Nanobody substitutions against a bacterial histidine phosphatase family protein

An arginine on one of the target's loops marks this site, with acidic side chains from the starting nanobody's CDR3 gathered around it. The target is a bacterial histidine phosphatase family protein, possibly just one domain of it. Every structure and binding verdict here is a computed prediction, untested by experiment.

Target sequence: MPAIEVRRHTMRTPGGNHLDQSGVTLARLVGANLGPFSMVVTSPVTRAYETALAMGFAVDRTDAHLGLIPDVVDHGVTWNAGFAEWARASHSEPAVARYCTVLHDWCAKVASALPGDETALLISHGGVVEAIAVGCMRNADPGEVHAWGGAVRYTEGVRLTFDTHTRQFTGCAVIRVEEAPPDR

Starting nanobody: DVQLVESGGGLVHPGGSLRLSCAASGRPLSRYSTGWFRQAPGKDREFVAAIIRGGDSTYYADSVQGRFTISRDNDKNSVYLQMNSLKPEDTAVYYCAAGRSFSDDLGLEDVKYWGRGTQVTVSS

Backbone model:
């Protein structure tokens, strides 16, 4: 089955746009065990683009769907919300539901375009990773979502498997990184 | 949506102090990383200080570390910049800024809302 691997960007200089050295070091460490990827897409935001490069991957394109969360969605979910809170908000907040649907549809297009059983790497932001997982796995039961755990930290993410015959995402595996520091 | 209004700028002698205030309306500042940028004539707007949502983490540009202190009052929906030991090089328009609530820090790419700015002049 094709898959998409969606990861949060690494650390940046405080108050800046560019990765700091610890961010580069973490991304390089993580990237050494990844791939191959047939497609690499990032948020257009500098820190996400640089994360793919630091992981060791050329960037095929950027896409605004992986960019910063729209304000109307932002107000519907708390900071550092985990997957369960995103799932709850997607059922109770219409703006969150619409956002998760837009992300699902875009991710399905990406997965559908992959040749064979290939994987795309998608670099995005905290919150967006969780929204993608919830949007793509909208039939997951609450126990499964709860087991996904808390919000992703730097370089953490999800791997989503896609069935090209049913055109549905069939699995979500959360990717944790032991070396990832807590948010600042 | 969110409106930011700065106050407290003015003229001060070198070594003096000023306290900038930024009052927000529309939405709680506690949901944002908030902070201050400044722009001197002929220069790009630069980061000064930020307080990350939750209020426990603060960051400063190297040029102001140890002299400036950022704080937030959630009840007044306001953020403050205490500026001590002011130097002529601190002369600038200071802008209050608020960034997206899922941002882990406050860089220029994260800022969603800007204030109109307040002038700080440090001169003999």
């Amino acid at each position: 089955m094709p898959a998409i691997e969606v990861r949060r960007h690494t650390m940046r200089t405080p108050g800046g746009n560019h990765l700091d050295q610890s961010g580069v070091t973490l991304a390089r460490l993580v990237g050494a065990n990844l791939g191959p990827f047939s497609m690499v897409v990032t948020s257009p935001v500098t820190r996400a683009y640089e994360t793919a490069l630091a992981m060791g991957f050329a960037v095929d394109r950027t896409d605004a769907h992986l960019g910063l969360i729209p304000d109307v969605v932002d107000h519907g979910v708390t900071w550092n919300a985990g997957f369960a809170e995103w799932a709850r908000a997607s059922h109770s907040e219409p703006a969150v539901a619409r956002y998760c649907t837009v992300l699902h549809d875009w991710c399905a297009k990406v997965a559908s375009a992959l040749p064979g059983d290939e994987t795309a790497l998608l670099i995005s932001h905290g919150g967006v990773v969780e929204a993608i997982a919830v949007g793509c796995m909208r039939n997951a039961d609450p126990g499964e979502v709860h087991a996904w755990g808390g919000a992703v930290r730097y370089t953490e993410g999800v791997r989503l498997t896609f069935d090209t015959h049913t055109r549905q995402f069939t699995g979500c595996a959360v990717i944790r990184v032991e070396e990832a520091p807590p948010d600042r | 949506d969110v409106q930011l209004v700065e106050s407290g700028g003015g003229l001060v002698h070198p070594g003096g102090s000023l306290r900038l205030s930024c009052a927000a309306s529309g939405r709680p500042l506690s949901r944002y990383s908030t902070g201050w940028f400044r722009q001197a004539p002929g220069k790009d707007r630069e980061f000064v200080a930020a307080i990350i949502r939750g209020g426990d983490s603060t960051y400063y540009a190297d040029s102001v570390q140890g002299r400036f202190t950022i704080s937030r009052d959630n009840d007044k929906n306001s953020v403050y910049l205490q500026m001590n030991s002011l130097k002529p090089e601190d002369t600038a328009v200071y802008y209050c800024a608020a960034g997206r609530s899922f941002s882990d820090d406050l860089g220029l790419e994260d800022v969603k809302y800007w204030g109109r700015g307040t002038q700080v002049t440090v001169s003999s």

Numbering runs sequentially along each chain, with no antibody scheme. The arginine is target Arg12. Substitutions are always in the nanobody, and each variant is built on and compared with the reference, meaning the best design so far.

Ser103Arg+Leu106Ile changes two loosely engaged CDR3 residues, with Ser103 grazing target Arg12, Arg47 and Trp79, and Leu106 grazing Arg12 and Gly15. The variant is expected to be a stronger binder and becomes the reference. Arg103 forms salt bridges with target Glu130 and Asp183, hydrogen-bonds to the Val152 backbone and packs against Trp79, Asn80 and Ala151. Ile106 stays peripheral, so the arginine probably supplies the gain, despite the like charge of target Arg8 nearby.

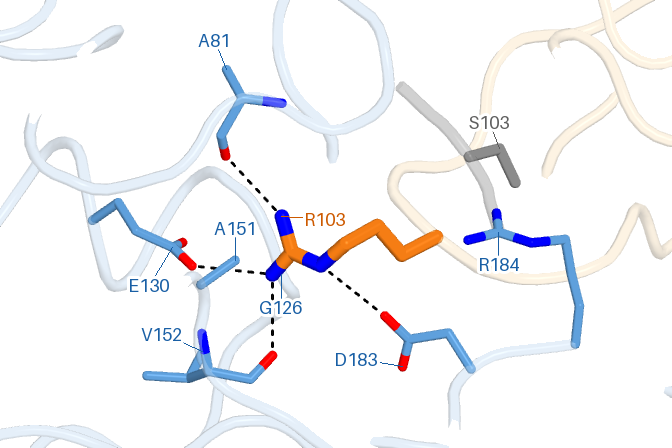
Ser103Arg near target Glu130, Val152 and Asp183, with the old binder laid onto the new pose, the old side chain gray, the new one orange and target residues blue. The close-ups each come from a single predicted structure, whose polar contacts are dashed; the discussion ignores those that don't recur across predictions.

Ile52Met+Tyr59Glu moves to CDR2, where Ile52 brushes target Arg184 and Tyr59 rests against Pro14 and Arg184. The expectation is a weaker binder. Met52 makes little contact, while Glu59 keeps target Pro14 and pairs with Arg12, but nanobody Asp105 loses its hold on those same residues. Another acid may simply compete with CDR3 here.

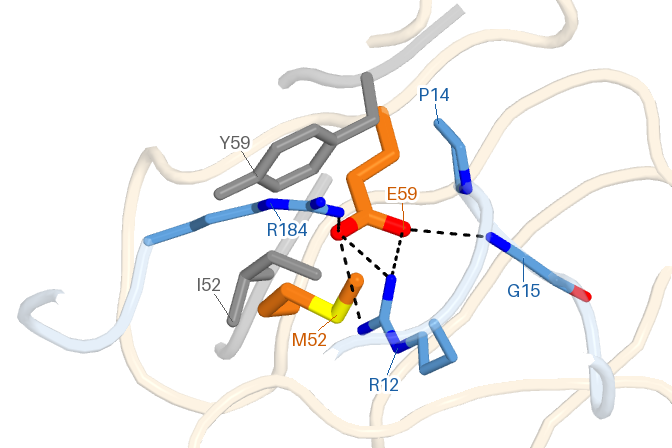
Tyr59Glu and Ile52Met beside target Arg12, Pro14 and Arg184.

In Gly54Asn+Asp110Gly, the old glycine lies at the edge of target Trp79, and the aspartate forms salt bridges with target Arg12 and Arg47. This is expected to be a far weaker binder, and no reliable bound structure emerges. Removing the acid that balances these arginines is the likelier cause, though Asn54 could contribute.

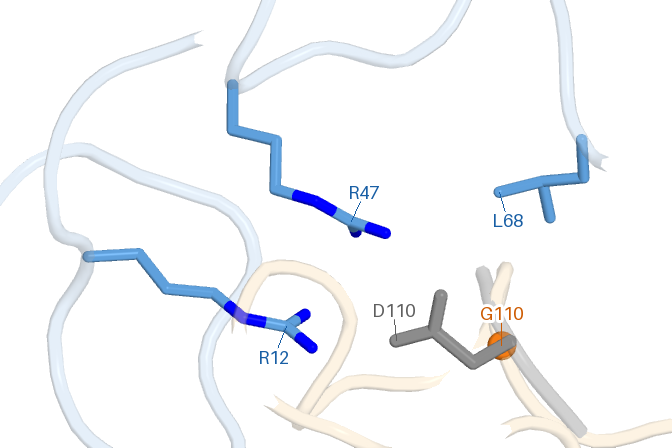
Asp110Gly near target Arg12 and Arg47, with the variant laid onto the earlier design's pose.

Asp104Asn+Tyr113Asp replaces another partner of target Arg12 and Arg47, one that also hydrogen-bonds to Tyr154, along with a tyrosine that skims target Asp71. A far weaker binder is expected. Asn104 keeps none of the aspartate's bonds, and Asp113 finds no stable partner. Since the amide is nearly the same size as the acid, position 104 seems to need the charge.

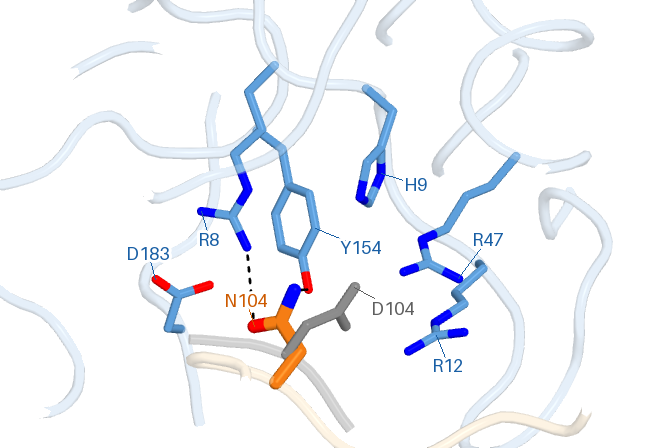
Asp104Asn among target Arg12, Arg47 and Tyr154.

Gly55Ser+Leu108Thr alters a glycine with no consistent target contact and a leucine lying loosely by target Gly15 and Asn17. It is expected to be a stronger binder and takes over as the reference. Thr108 hydrogen-bonds to target Asn17 through both side chain and backbone, while Ser55 only grazes Trp79 and Arg184. A small polar group plausibly suits this asparagine better than a hydrocarbon does.

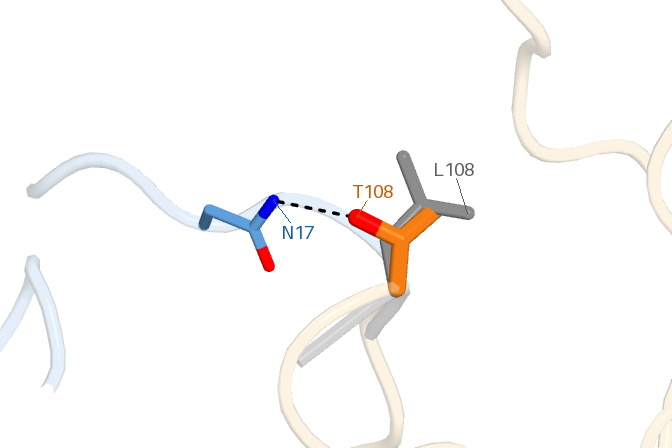
Leu108Thr next to target Asn17.

Ser101Met+Arg103Asp removes a serine now hydrogen-bonded to target Arg12 and reverses the charge facing target Glu130 and Asp183. The result is expected to be a weaker binder. Met101 merely brushes target Trp79. Asp103 gives up the arginine's contacts and pairs with target Arg47, which nanobody Asp104 loses, so the new salt bridge looks like an exchange with no net benefit.

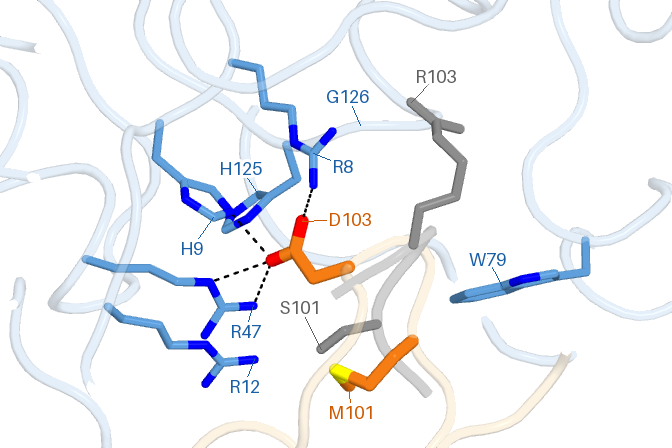
Arg103Asp and Ser101Met near target Arg12, Arg47 and Trp79.

With Arg53Tyr+Thr108Asn, the outgoing arginine pairs with target Asp74 and leans on Trp79, and the threonine bonds to target Asn17. An about equally strong binder is expected, so the reference stays. Tyr53 still packs on the tryptophan and Asn108 still hydrogen-bonds to the asparagine, which suggests that these contacts matter more than the salt bridge.

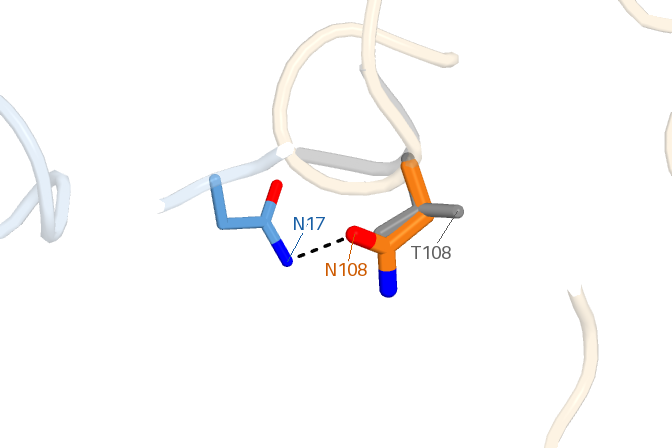
Thr108Asn next to target Asn17.

Thr34Val+Asp105Asn combines a CDR1 residue away from the target with an aspartate that packs on target Pro14 and bonds through its backbone to Arg12. This one is expected to be a stronger binder, making it the new reference. Val34 stays out of contact. Asn105 keeps the old contacts and adds hydrogen bonds to the backbones of target Gly15 and Arg184, while nanobody Ile106 bonds backbone to backbone with Gly15. An amide can donate hydrogen bonds where a carboxylate cannot, which may explain the gain, although an indirect effect of Val34 is possible.

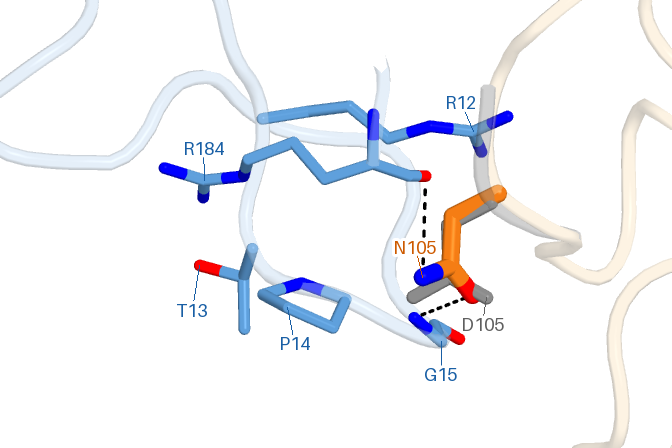
Asp105Asn alongside target Arg12, Pro14, Gly15 and Arg184.

Ser55Arg+Arg100Phe swaps a serine at the fringe of target Trp79 and an arginine salt-bridged to target Asp71 and Asp74. It is expected to be neither a stronger nor a weaker binder, and is not kept. Arg55 settles against the tryptophan and Phe100 against the aspartates. Nanobody Arg31 picks up a salt bridge to target Asp74, perhaps covering for the lost charge.

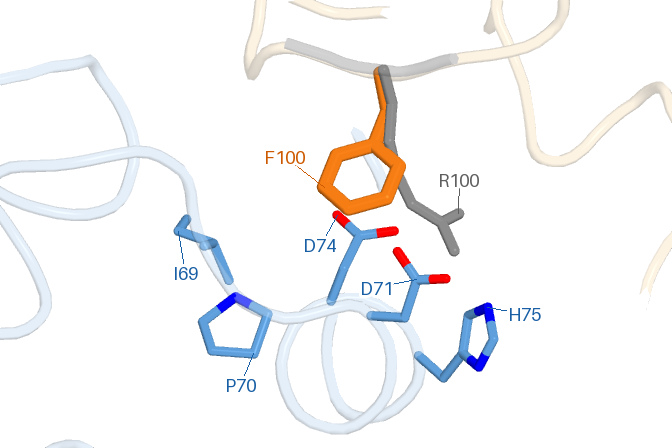
Arg100Phe facing target Asp71 and Asp74.

Phe102Trp+Asp110Gly enlarges a ring nestled among target Ile69, Val77, Trp79 and Trp86, and removes the acid at position 110 that pairs with Arg12 and Arg47. The variant is expected to be a far weaker binder, with no trustworthy pose to inspect. Tryptophan might crowd the pocket, but Gly110 has already accompanied a similar collapse, so the larger ring cannot be judged separately.

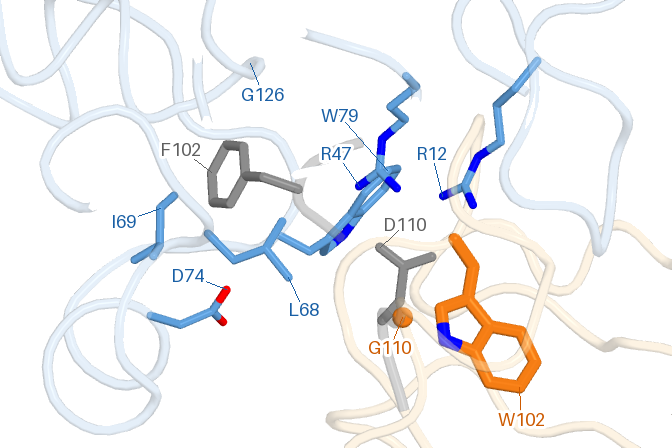
Phe102Trp and Asp110Gly near target Arg12, Arg47, Ile69 and Trp79, with the variant laid onto the earlier design's pose.

Thr108Glu+Lys112Pro replaces the hydroxyl bonded to target Asn17 and a lysine just within reach of target Asp71. The prediction points to a far weaker binder. Glu108 retains only the backbone bond to the asparagine, and Pro112 has no lasting contact. These changes hardly explain so large a drop, though proline may distort the base of CDR3.

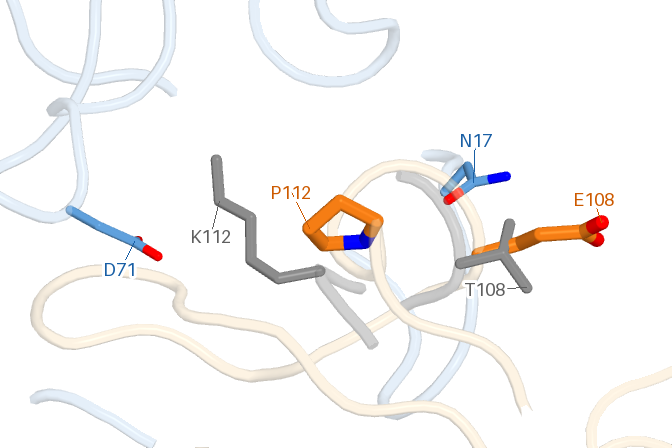
Thr108Glu and Lys112Pro with target Asn17 and Asp71.

Arg103Met+Asp110Gly neutralizes both the partner of target Glu130 and Asp183 and a partner of target Arg12 and Arg47. It is expected to be a far weaker binder, and the complex cannot be modelled with confidence. Methionine cannot replace the arginine's salt bridges, but the recurrence of this outcome with Gly110 points mainly to the missing aspartate.

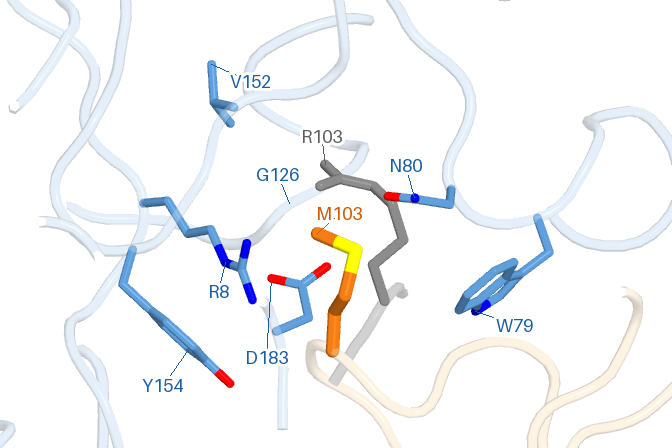
Arg103Met near target Arg8, Val152 and Asp183.

Asn105Asp+Thr108Leu restores two starting residues, replacing the amide bonded to the backbones of target Gly15 and Arg184 and the threonine bonded to Asn17. A weaker binder is the expected result. Asp105 makes salt bridges with target Arg12 and Arg184 but loses the amide's bonds, and Leu108 only brushes Asn17. Along this loop, well-placed hydrogen bonds appear to be worth more than extra charge.

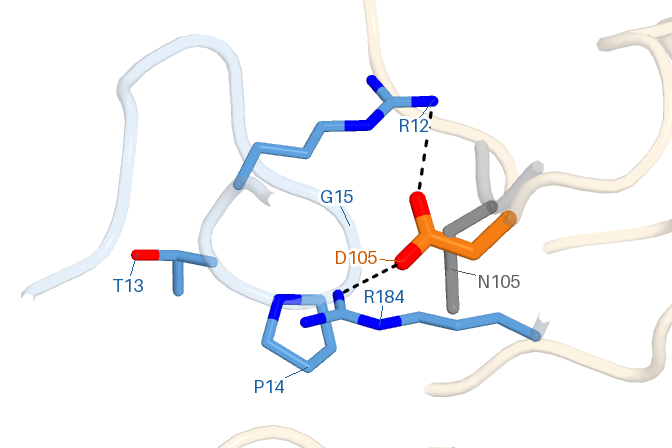
Asn105Asp alongside target Arg12, Gly15 and Arg184.

Ser101Asp+Arg103Tyr changes a serine now only loosely near target Arg12 and Arg47, plus the arginine held by target Glu130 and Asp183. This pair is expected to give a weaker binder. Asp101 pairs with target Arg47, and Tyr103 hydrogen-bonds to Trp86 and the Ala81 backbone. However, the arginine's salt bridges vanish and nanobody Phe102 loses part of its packing, suggesting that the tyrosine intrudes on its neighbor's pocket.

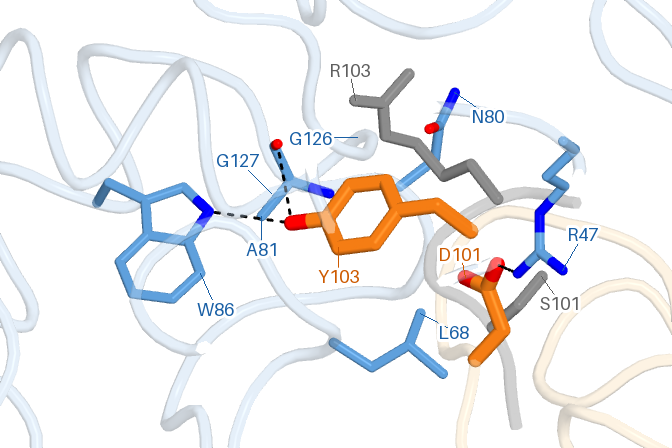
Arg103Tyr and Ser101Asp near target Arg47, Ala81 and Trp86.

In Arg31His+Arg100Tyr, the CDR1 arginine packs on target His75 and bonds to its backbone, while the CDR3 arginine pairs with target Asp71 and Asp74. The variant is expected to be a comparable binder, leaving the reference in place. His31 falls out of contact, and Tyr100 lies against the aspartates and bonds to the backbone of Asp71. Position 100 seems content with a large side chain, charged or not.

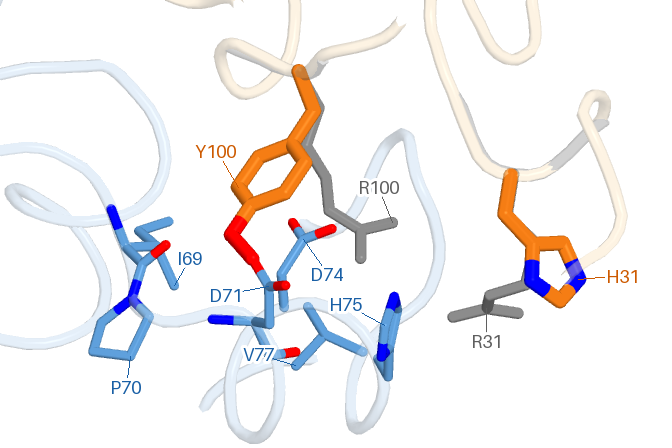
Arg100Tyr and Arg31His by target Asp71, Asp74 and His75.

Ser55Gly+Arg103Tyr removes the serine's light touch on target Trp79 and the arginine's links to Glu130, Val152 and Asp183. It is expected to be a far weaker binder. Gly55 makes no stable contact, Tyr103 packs on target Trp79, Asn80 and Asp183 without polar bonds, and nanobody Phe102 again loses some packing. The lost salt bridges probably hurt, but the steeper fall than with the earlier Tyr103 variant may reflect Gly55 or the absence of Asp101.

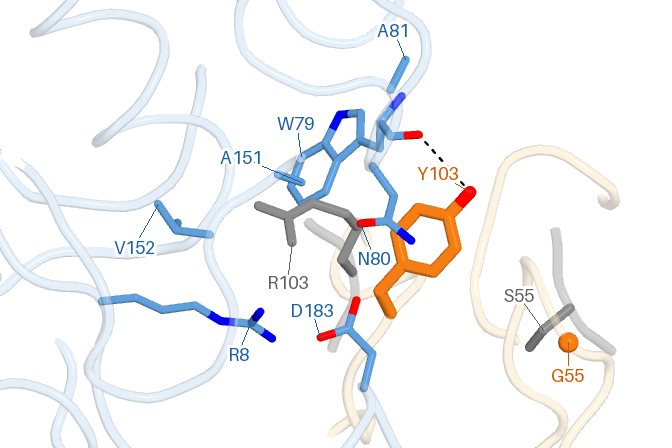
Arg103Tyr and Ser55Gly near target Trp79, Asn80 and Asp183.

Gly54Trp+Asn105Gln adds bulk at a glycine bordering target Trp79 and lengthens the amide that engages target Gly15 and Arg184. The outcome is an expected weaker binder. Trp54 does pack on the target tryptophan, but Gln105, while keeping Gly15, lets go of Arg184, and nanobody Ile106 loses its backbone bond. The longer amide may fit this spot less well.

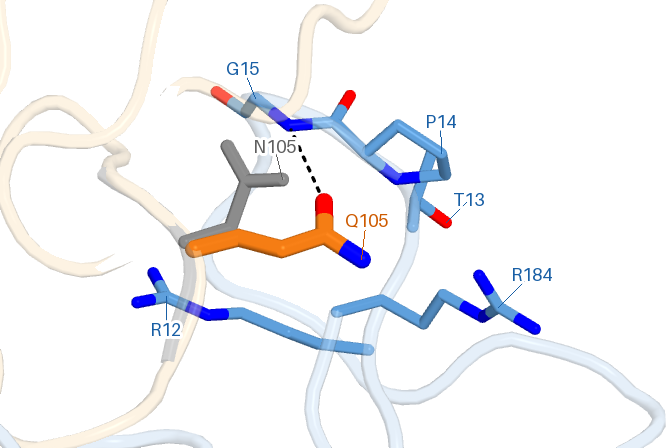
Asn105Gln alongside target Pro14, Gly15 and Arg184.

The best design overall is the reference established by Thr34Val+Asp105Asn. It carries Thr34Val+Gly55Ser+Ser103Arg+Asp105Asn+Leu106Ile+Leu108Thr and is expected to be a far stronger binder than the start, with a confidently predicted interface.

Final nanobody: DVQLVESGGGLVHPGGSLRLSCAASGRPLSRYSVGWFRQAPGKDREFVAAIIRGSDSTYYADSVQGRFTISRDNDKNSVYLQMNSLKPEDTAVYYCAAGRSFRDNIGTEDVKYWGRGTQVTVSS

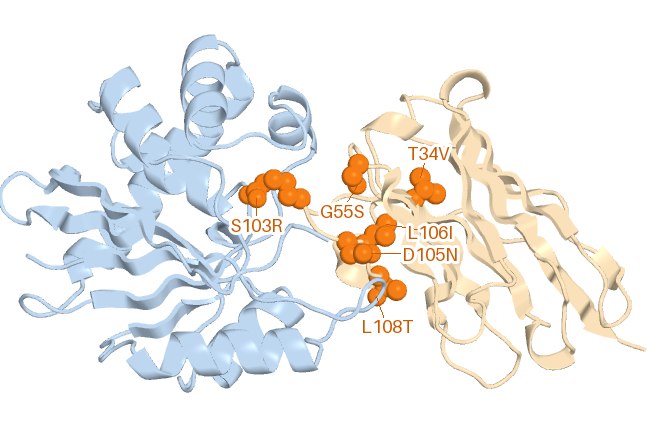
The whole final complex, with the target pale blue, the binder pale orange and side chains that differ from the start as orange spheres.

The predictions favor a binder whose CDR3 carries the interface, although substitutions always came in pairs, so individual roles remain inferences. Aspartates at nanobody positions 104 and 110 meet target Arg12 and Arg47, and arginine at 103 reaches target Glu130 and Asp183. Phe102 fills the hydrophobic pocket around target Ile69, Val77, Trp79 and Trp86. Along the target loop from Pro14 to Asn17, compact neutral polar side chains are favored, with asparagine at 105 and threonine or perhaps asparagine at 108, next to a retained Glu109 that bonds to target Thr46. Nanobody positions 31, 53 and 100 look more forgiving.

The predictions argue against removing either key aspartate, replacing Arg103, lengthening Asn105, or adding acids at 59 or 101 just to reach the target's arginines. Glutamate at 108 together with proline at 112 is also best avoided.